# Antibody Fv design against an Omnitrophica GIY-YIG domain-containing protein

Target, a GIY-YIG domain-containing protein from an Omnitrophica bacterium: MASLNMQGPYVLVPDKIDEVVPAKTPGNYAIGYVADSDFIVRYVGRASTDLNRELKGMVYRLSDCLFFKFSMAKSSKEAFKKECINYHDFGGNTQLKNTGHPVRRNGEEDWKCPCCDV

Starting Fv, numbered sequentially along each chain: VH: QVQLVQSGAEVKKPGSSVKVSCKASGGSSSNSAISWVRQAPGQGLEWMGGILLIFNLTNYAQKFQGRVTITADESTSTAYMELSSLRSEDTAVYYCAREELYDPSTPRSLWGGMDIWGQGTTVTVSS VL: QSALTQPASVSASPGQSITISCTGTSSDVGYLRFVSWYQQHPGKAPKLLIFDVSKRASGVSHRFSGSKSGNTASLTISGLQAEDEADYYCASDGEDFSVVFGTGTKVTVL

Structure prediction before any mutation:
């Protein structure tokens, strides 16, 4: 059984994000819904520098997915690795709303996914 | 129907600043993101930054960090972009654009894109 | 910031189909995250065609379709018409509600 190792679930709304999510730190998140007391993961992501701000951006971008979980990461590189693990553990783009594998940005070209050759 | 109406064309000298307004009409929602996108003559679109209106939260492209300020005035439904220390290469058309965001009655899946654009504001920087 | 590469131009005759590619630049590696496509006629503001990789915006012809495979998104215009002559831009959503546009493609109808 796959595990996110995250805090939550919390309602994905502005006030809750400010209450529970630290600013100015990297981290990981999952967005989804709750069914029969289980959190059903529909989207996974990361923040390279500020998880609080990233989650606020996601409030505006998702429908039907009213809950989130999160975890803090030691670095943006560790957040990338965890996003990759979460993406693969929860079925990738065949099961998730994610349209593809976690992306690399400028300066991240040599980062490796721990689960695949992408 | 929502429309974005921008302030008129401006001619500026190098080193000065310009402030462009973008007024929403027709019942615009505070659940919008407003982006500022510029286009130099004969060139492509370039994202400058944006604001999440409900949070009054801004982010800027690295290229413009320190020179651009984006603000919004809820009472007038108007967003502003101010670009300082103007140079001749800042000559461009400046657009505001809205991302229509989550609506519980007609939700979209992930990202709706910039669905409403202002008419553009030409800023000319010459000495 | 030019993070997404498009061909500079594409041309075809009326009735033909064309495909415009959009890939990460040599300085950005990986898959596109969220993708949208915009049409811009000369002197006009851009118009949203496709969002979320493959979903058509309201009122957009079914002749426009979007797709993504690996690090490349594609816009296909089938049944090319004279009014399709315009510039086309892809964009990808980034972290912290940021946006990156592609370099743009001029479509010419012969």
């Amino acid at each position: 059984m796959a595990s996110l190792n995250m805090q939550g679930p919390y309602v994905l709304v502005p006030d809750k994000i400010d209450e529970v999510v630290p600013a100015k730190t990297p981290g990981n998140y999952a967005i989804g819904y709750v069914a029969d007391s289980d959190f059903i993961v529909r989207y996974v992501g990361r923040a390279s520098t500020d998880l609080n701000r990233e989650l606020k951006g996601m409030v505006y971008r998702l429908s039907d997915c009213l809950f989130f979980k999160f975890s803090m990461a030691k670095s943006s590189k560790e957040a990338f690795k965890k996003e990759c693990i979460n993406y693969h553990d929860f079925g990738g783009n065949t099961q998730l709303k994610n349209t593809g594998h976690p992306v690399r940005r400028n300066g991240e070209e040599d980062w490796k996914c721990p689960c695949c050759d992408v | 129907q929502v429309q974005l109406v921008q302030s008129g064309a401006e001619v500026k000298k190098p080193g000065s600043s310009v402030k462009v307004s973008c007024k929403a009409s027709g019942g615009s929602s505070s659940n919008s993101a407003i982006s500022w996108v510029r286009q130099a003559p004969g060139q492509g679109l370039e994202w400058m930054g944006g604001i999440l209106l409900i949070f009054n939260l801004t982010n800027y492209a690295q290229k413009f960090q320190g020179r651009v300020t984006i603000t919004a005035d809820e009472s007038t439904s108007t967003a502003y972009m101010e670009l300082s220390s103007l140079r001749s290469e800042d000559t461009a058309v400046y657009y505001c654009a809205r991302e229509e965001l989550y609506d519980p009655s007609t939700p979209r899946s992930l990202w709706g894109g910039m669905d409403i654009w202002g008419q553009g504001t030409t800023v000319t920087v010459s000495s | 910031q030019s993070a997404l590469t498009q061909p500079a131009s594409v041309s075809a005759s009326p009735g033909q189909s064309i495909t415009i590619s959009c890939t990460g630049t040599s300085s950005d590696v990986g898959y596109l995250r969220f993708v949208s496509w915009y049409q811009q006629h000369p002197g006009k503001a851009p118009k949203l065609l496709i969002f979320d990789v493959s979903k058509r915006a309201s009122g957009v012809s079914h002749r426009f379709s979007g797709s993504k495979s690996g690090n490349t998104a594609s816009l296909t215009i089938s049944g090319l018409q004279a009014e399709d002559e315009a510039d086309y831009y892809c964009a990808s959503d980034g972290e912290d509600f940021s946006v990156v546009f592609g370099t743009g493609t001029k479509v010419t109808v012969l």

All structures and binding effects here are model predictions, and experiments could show something different.

## 1. Heavy-chain L52D + S109G

When introduced into the starting Fv, heavy-chain L52D + S109G was predicted to impair binding severely. Heavy-chain Leu52, in CDR-H2, had lightly touched Lys56 and Gly57 on a target helix, while heavy-chain Ser109, in CDR-H3, had grazed target Ser63. The variant could not be placed reliably on the target.

Aspartate may have been costly to shield from water at a position that had held a hydrophobic side chain, or glycine may have loosened CDR-H3. Neither mutation was tested alone, so the cause remained open. The starting design stayed as the baseline.

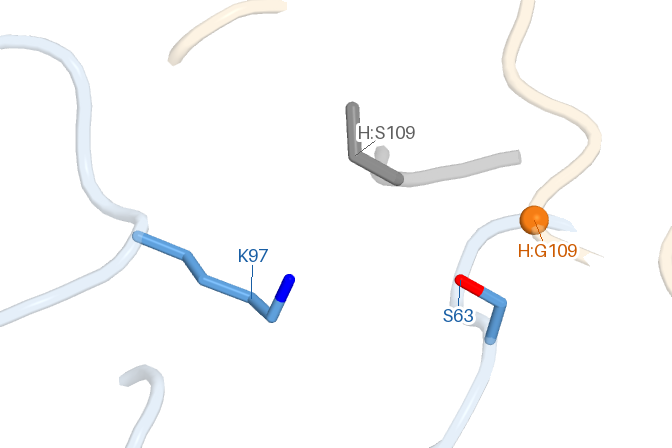
Heavy-chain S109G near target Ser63 and Lys97, with the variant laid onto the earlier pose and the old side chain in gray, the new in orange and target residues in blue. Throughout, dashed lines are the polar contacts of just the one model drawn; only those that persist from model to model count as bonds in the text.

## 2. Heavy-chain L101Y

With heavy-chain L101Y in place, the binder outperformed the baseline in predicted binding. Leu101, in CDR-H3, had packed against target Tyr60. The tyrosine reached Gly57, Val59 and Tyr60 on the same target helix, but touched each only lightly.

A broad aromatic ring may cover this surface better than leucine does, although such faint contacts did not clearly explain the gain. L101Y was carried into the new baseline.

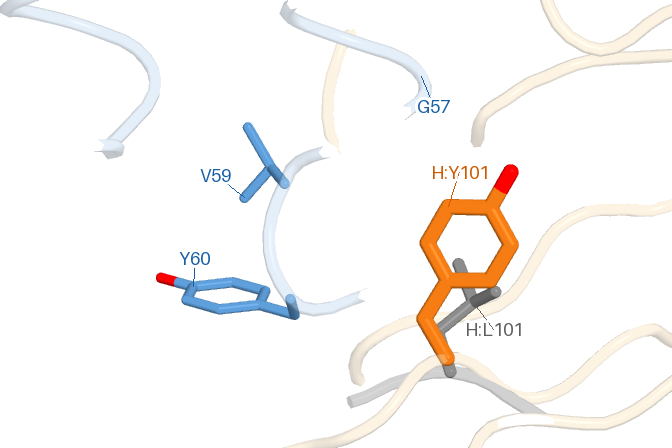
Heavy-chain L101Y beside target Gly57, Val59 and Tyr60.

## 3. Light-chain E95D

The light-chain E95D variant was predicted to bind far less avidly than the baseline. Glu95, in CDR-L3, had packed against target Ala47, Ser48 and Arg105. It had also hydrogen-bonded to both the backbone and side chain of Ser48 and formed a salt bridge with Arg105. With aspartate, no dependable binding pose emerged.

Aspartate keeps the negative charge but is one methylene shorter. The site therefore seemed to need a carboxylate held at glutamate's reach. The baseline kept Glu95.

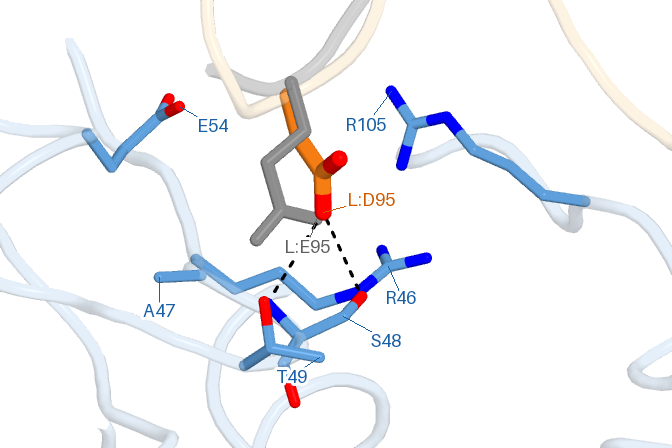
Light-chain E95D among target Arg46, Ala47, Ser48, Thr49, Glu54 and Arg105.

## 4. Light-chain F97Q

Light-chain F97Q likely made the Fv a looser binder than the baseline. Phe97, in CDR-L3, had only brushed target Arg53. Glutamine did more locally, hydrogen-bonding to the backbone and side chain of target Glu54 and packing against Glu54 and Gly57.

The heavy chain's contacts shifted, however. Its Phe55 left target Lys56 and packed on target Val13 and Tyr60, while its Leu57 and Thr58 lost their packing and backbone hydrogen bond, respectively, with target Arg53. The disturbance to CDR-H2 may have outweighed the new polar contacts, and the mutation was dropped.

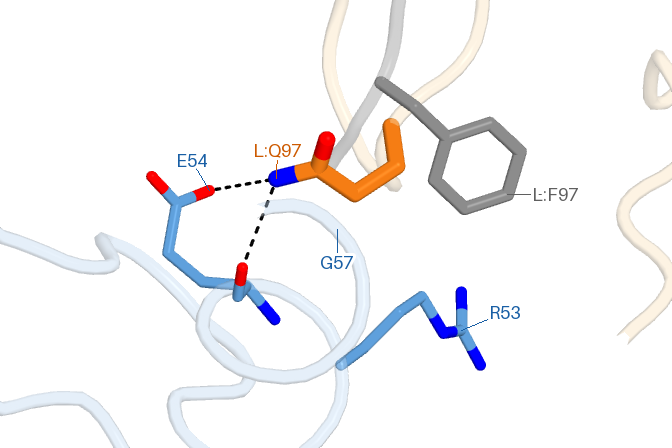
Light-chain F97Q beside target Arg53, Glu54 and Gly57.

## 5. Light-chain D96R

After light-chain D96R, the binder was expected to hold the target far more loosely than the baseline did. Asp96, in CDR-L3, had packed against target Arg53 and formed a salt bridge with it, while its backbone hydrogen-bonded to target Glu54. The arginine variant had no credible modelled pose.

Reversing the charge would remove the salt bridge and set two positive side chains face to face, a plausible cause of the loss. The baseline was unchanged.

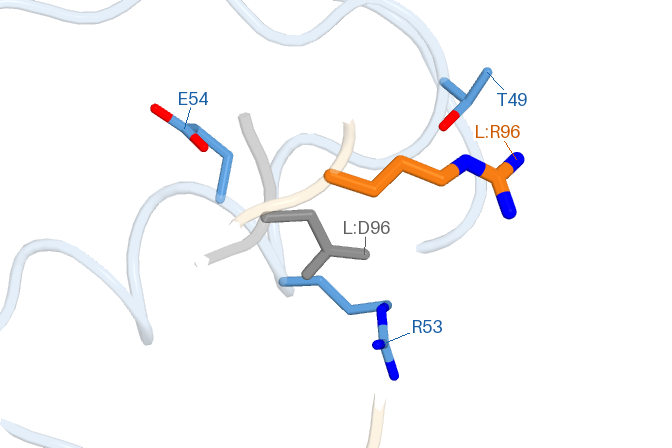
Light-chain D96R near target Thr49, Arg53 and Glu54, with the variant laid onto the earlier pose.

## 6. Light-chain D96W

Introducing light-chain D96W sharply impaired predicted binding. Where Asp96 had paired with target Arg53 and bonded through its backbone to target Glu54, tryptophan left the position of the Fv uncertain.

An indole ring can stack against arginine, but it cannot form a salt bridge and needs much more room than aspartate. Because a neutral replacement also fared badly, repulsion was probably only part of the problem with D96R, and losing the acid likely mattered too. Asp96 stayed in the baseline.

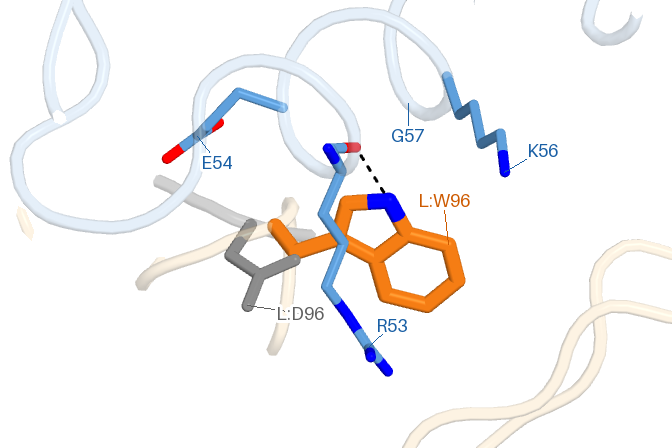
Light-chain D96W near target Arg53, Glu54, Lys56 and Gly57.

## 7. Light-chain Y31R + E95I

With light-chain Y31R + E95I in place, the binder was predicted to fall far short of the baseline. Tyr31, in CDR-L1, had packed on target Val103, and light-chain Glu95 had engaged target Ala47, Ser48 and Arg105. No trustworthy complex was obtained for the variant.

Isoleucine's side chain can form neither hydrogen bonds nor salt bridges, and the new arginine added positive charge near an arginine-rich target loop. The sensitivity to E95D made position 95 a suspect, but the two effects could not be separated. Neither mutation was kept.

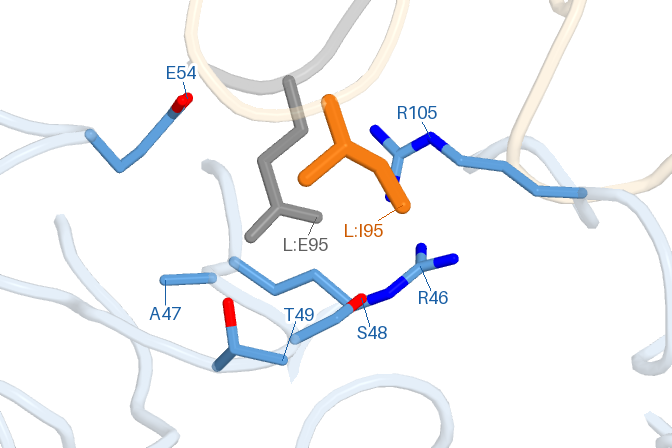
Light-chain E95I among target Arg46, Ala47, Ser48, Thr49, Glu54 and Arg105, with the variant laid onto the earlier pose.

## 8. Heavy-chain E99K

The heavy-chain E99K variant was expected to bind much less avidly than the baseline. Glu99, in CDR-H3, had made only slight contact with target Arg61 in the baseline, though the two had formed a salt bridge in the starting design. With lysine, the Fv had no well-defined pose.

Charges act beyond direct contact, so even a loosely paired acid may have helped to accommodate Arg61, which lysine would repel. The mutation was discarded.

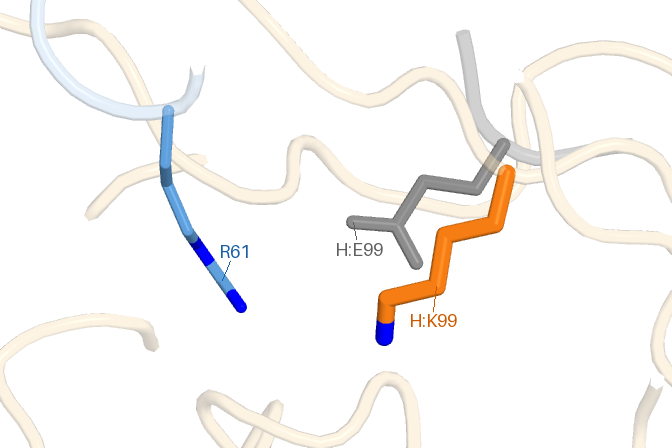
Heavy-chain E99K near target Arg61, with the variant laid onto the earlier pose.

## 9. Light-chain F97Y

Light-chain F97Y likely made the Fv a much looser binder than the baseline. In place of phenylalanine's faint contact with target Arg53, tyrosine packed on target Gly57. Next to it, light-chain Asp96 lost its backbone hydrogen bond to target Glu54.

Like glutamine, tyrosine added a polar group at position 97 and gained local contact while the hold on the target helix suffered elsewhere. Phenylalanine may have helped to seat the surrounding loops, although the contacts did not explain why one hydroxyl cost so much. Phe97 was retained.

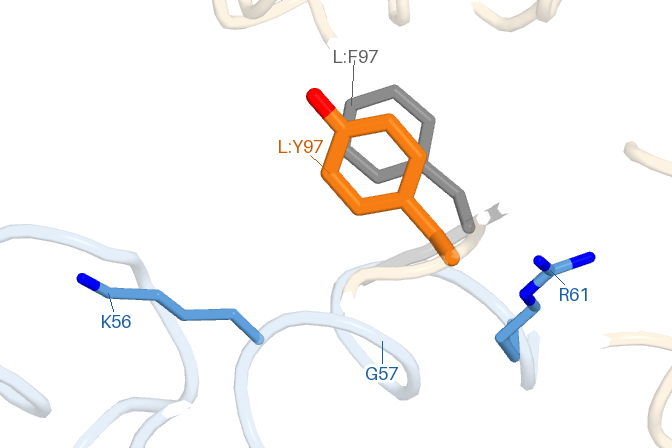
Light-chain F97Y near target Lys56, Gly57 and Arg61, with the earlier binder laid onto the new pose.

## 10. Light-chain E95P

After light-chain E95P, the modelled hold on the target was far looser than the baseline's. Proline could not supply the hydrogen bonds that Glu95 had made to target Ser48 or its salt bridge with target Arg105, and no convincing pose was found.

Proline also restricts the backbone and may have bent CDR-L3. The simplest reading across aspartate, isoleucine and proline, however, was that none offered both the length and the carboxylate of glutamate. The baseline stood.

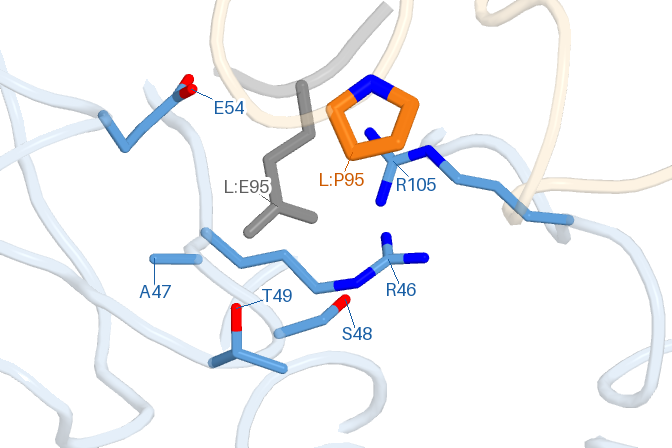
Light-chain E95P among target Arg46, Ala47, Ser48, Thr49, Glu54 and Arg105, with the variant laid onto the earlier pose.

## 11. Light-chain L32T

When introduced into the baseline, light-chain L32T greatly impaired predicted binding. Leu32, in CDR-L1, had only skimmed target Thr99 and Val103, yet the threonine variant could not be positioned with any certainty.

Those contacts were too slight to explain the result. Leucine may have supported the shape of CDR-L1 in a way that a shorter, polar, beta-branched residue could not. The mutation was not carried forward.

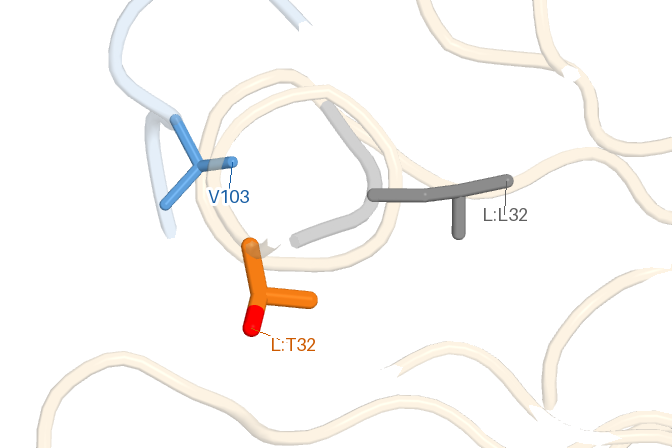
Light-chain L32T near target Val103, with the variant laid onto the earlier pose.

## 12. Light-chain S27D

With light-chain S27D in place, the binder roughly matched the baseline in predicted binding. Ser27, in CDR-L1, had grazed target Asn106 and Glu109. Aspartate grazed target Arg105 and Asn106 without forming a salt bridge, and light-chain Arg33 no longer lay close to the like charge of Arg105.

The position appeared peripheral enough to accept an acid without benefiting from it. The baseline kept Ser27.

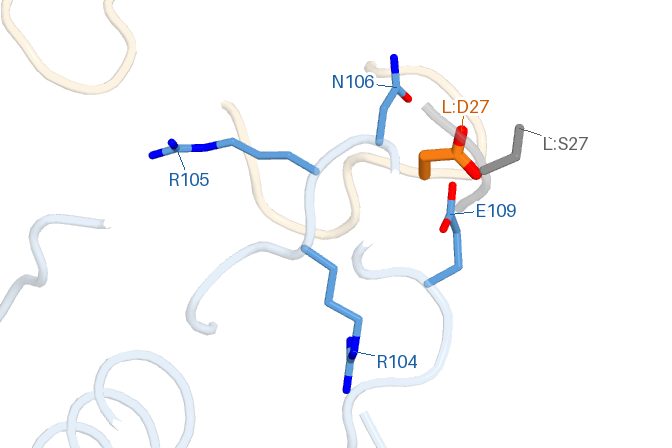
Light-chain S27D beside target Arg104, Arg105, Asn106 and Glu109.

## 13. Light-chain Y31F + D96G

The light-chain Y31F + D96G variant was predicted to bind less avidly than the baseline. Phe31 packed on target Arg105, whereas Tyr31 had packed on target Val103. Light-chain Gly96 kept the backbone hydrogen bond to target Glu54 but gave up the packing and salt bridge with target Arg53.

Heavy-chain Phe55 and Leu57 also lost their packing on target Lys56 and Arg53, respectively. New hydrogen bonds linked heavy-chain Asn59 to target Arg53, the light-chain Thr25 backbone to target Asn106, and light-chain Arg33 to target Tyr29. Arg33 also moved clear of target Arg105.

The decline was consistent with a need for an acid at position 96, and glycine's lack of bulk may explain why a pose survived. The contribution of Y31F was unresolved, and both mutations were dropped.

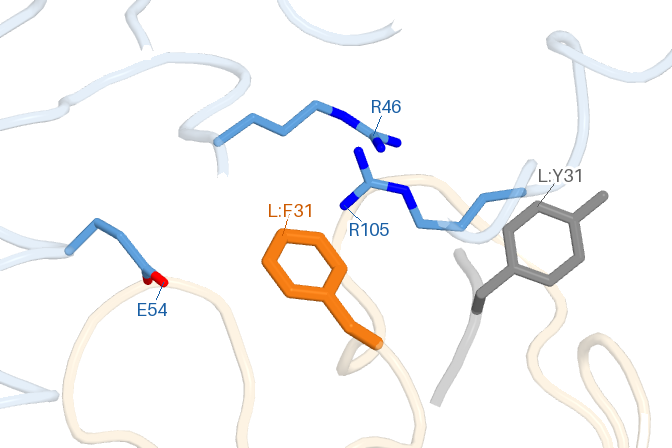
Light-chain Y31F near target Arg46, Glu54 and Arg105, with the earlier binder laid onto the new pose.

## 14. Heavy-chain L110G + light-chain G30D

Heavy-chain L110G + light-chain G30D likely made the Fv a tighter binder than the baseline. Leu110, in CDR-H3, had made no consistent target contact, while glycine there lightly touched target Arg61 and Leu62. Asp30, in CDR-L1, brushed target Val103 and Arg104, as Gly30 had.

The clearer changes lay elsewhere. Heavy-chain Ser109 gained packing on target Lys97, light-chain Phe34 on target Thr99, and light-chain Phe97 on target Gly57. Removing the leucine may have let CDR-H3 settle closer, and the aspartate may have complemented the basic target loop, though it formed no salt bridge. Neither could be credited alone, and both entered the baseline.

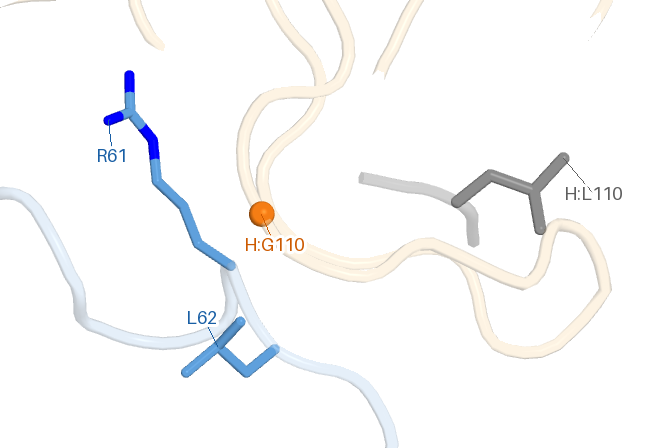
Heavy-chain L110G near target Arg61 and Leu62, with the earlier binder laid onto the new pose.

## 15. Light-chain D96E

After light-chain D96E, the binder was predicted to hold the target more tightly than the baseline did. Glutamate preserved aspartate's packing and salt bridge with target Arg53 and its backbone hydrogen bond to target Glu54. It added packing on Glu54 and a hydrogen bond to target Thr49. Elsewhere, light-chain Lys68 lost a hydrogen bond to the side chain of target Thr99.

Unlike arginine, tryptophan and glycine, glutamate retained the negative charge, and its extra methylene probably brought Thr49 within reach. D96E was kept.

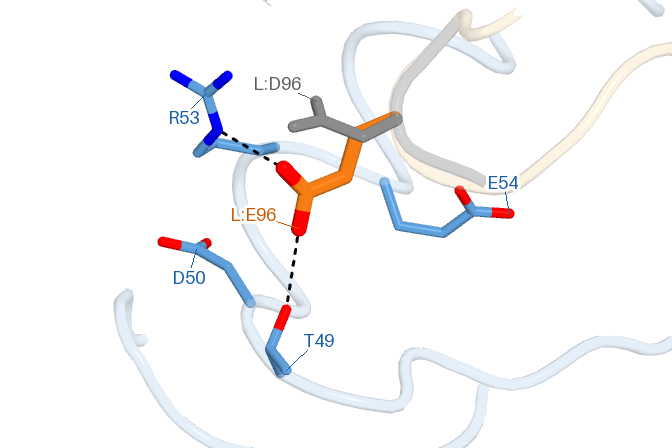
Light-chain D96E beside target Thr49, Asp50, Arg53 and Glu54.

## Final design and what the target favors

The best design combined heavy-chain L101Y + L110G with light-chain G30D + D96E. It was predicted to bind far better than the starting Fv, with a confidently modelled interface.

Final Fv: VH: QVQLVQSGAEVKKPGSSVKVSCKASGGSSSNSAISWVRQAPGQGLEWMGGILLIFNLTNYAQKFQGRVTITADESTSTAYMELSSLRSEDTAVYYCAREEYYDPSTPRSGWGGMDIWGQGTTVTVSS VL: QSALTQPASVSASPGQSITISCTGTSSDVDYLRFVSWYQQHPGKAPKLLIFDVSKRASGVSHRFSGSKSGNTASLTISGLQAEDEADYYCASDGEEFSVVFGTGTKVTVL

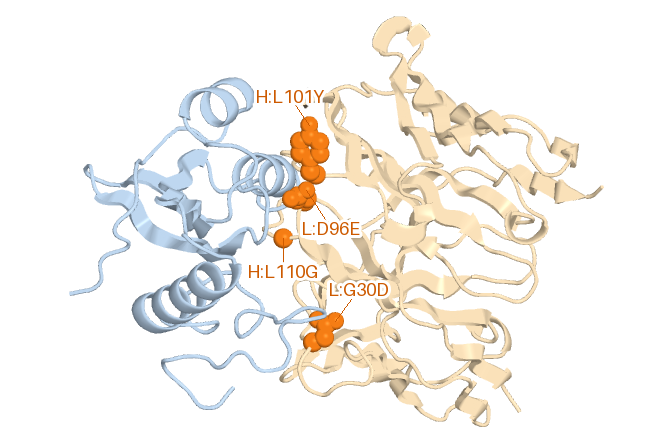
The final complex, with the target in pale blue, the binder in pale orange and side chains that differ from the start as orange spheres.

The predictions favored well-placed acids. Light-chain position 95 needed glutamate, which hydrogen-bonded to target Ser48, and light-chain 96 did best with glutamate reaching target Arg53 and Thr49. Target Arg61 formed salt bridges with heavy-chain Glu99 and light-chain Asp93, the latter never varied.

Hydrophobic and aromatic side chains covered the target helix. In the final model, heavy-chain Leu52, Ile54, Phe55 and Leu57 together packed on target Pro14, Arg53, Lys56, Val59 and Tyr60. Heavy-chain Tyr101 packed on target Tyr60, and light-chain Phe97 on target Gly57. Also never varied were light-chain Arg33, paired with target Glu54, and light-chain Phe34, packed on target Tyr43 and Thr99. Heavy-chain Gly110 and light-chain Asp30 were supported only as a pair.

The predictions argued against positive charge facing target Arg53 or Arg61, against shortening or removing the acid at light-chain 95, and against neutral residues at light-chain 96. They also disfavored polar replacements for light-chain Leu32 and Phe97, both of which mattered more than their faint contacts had suggested.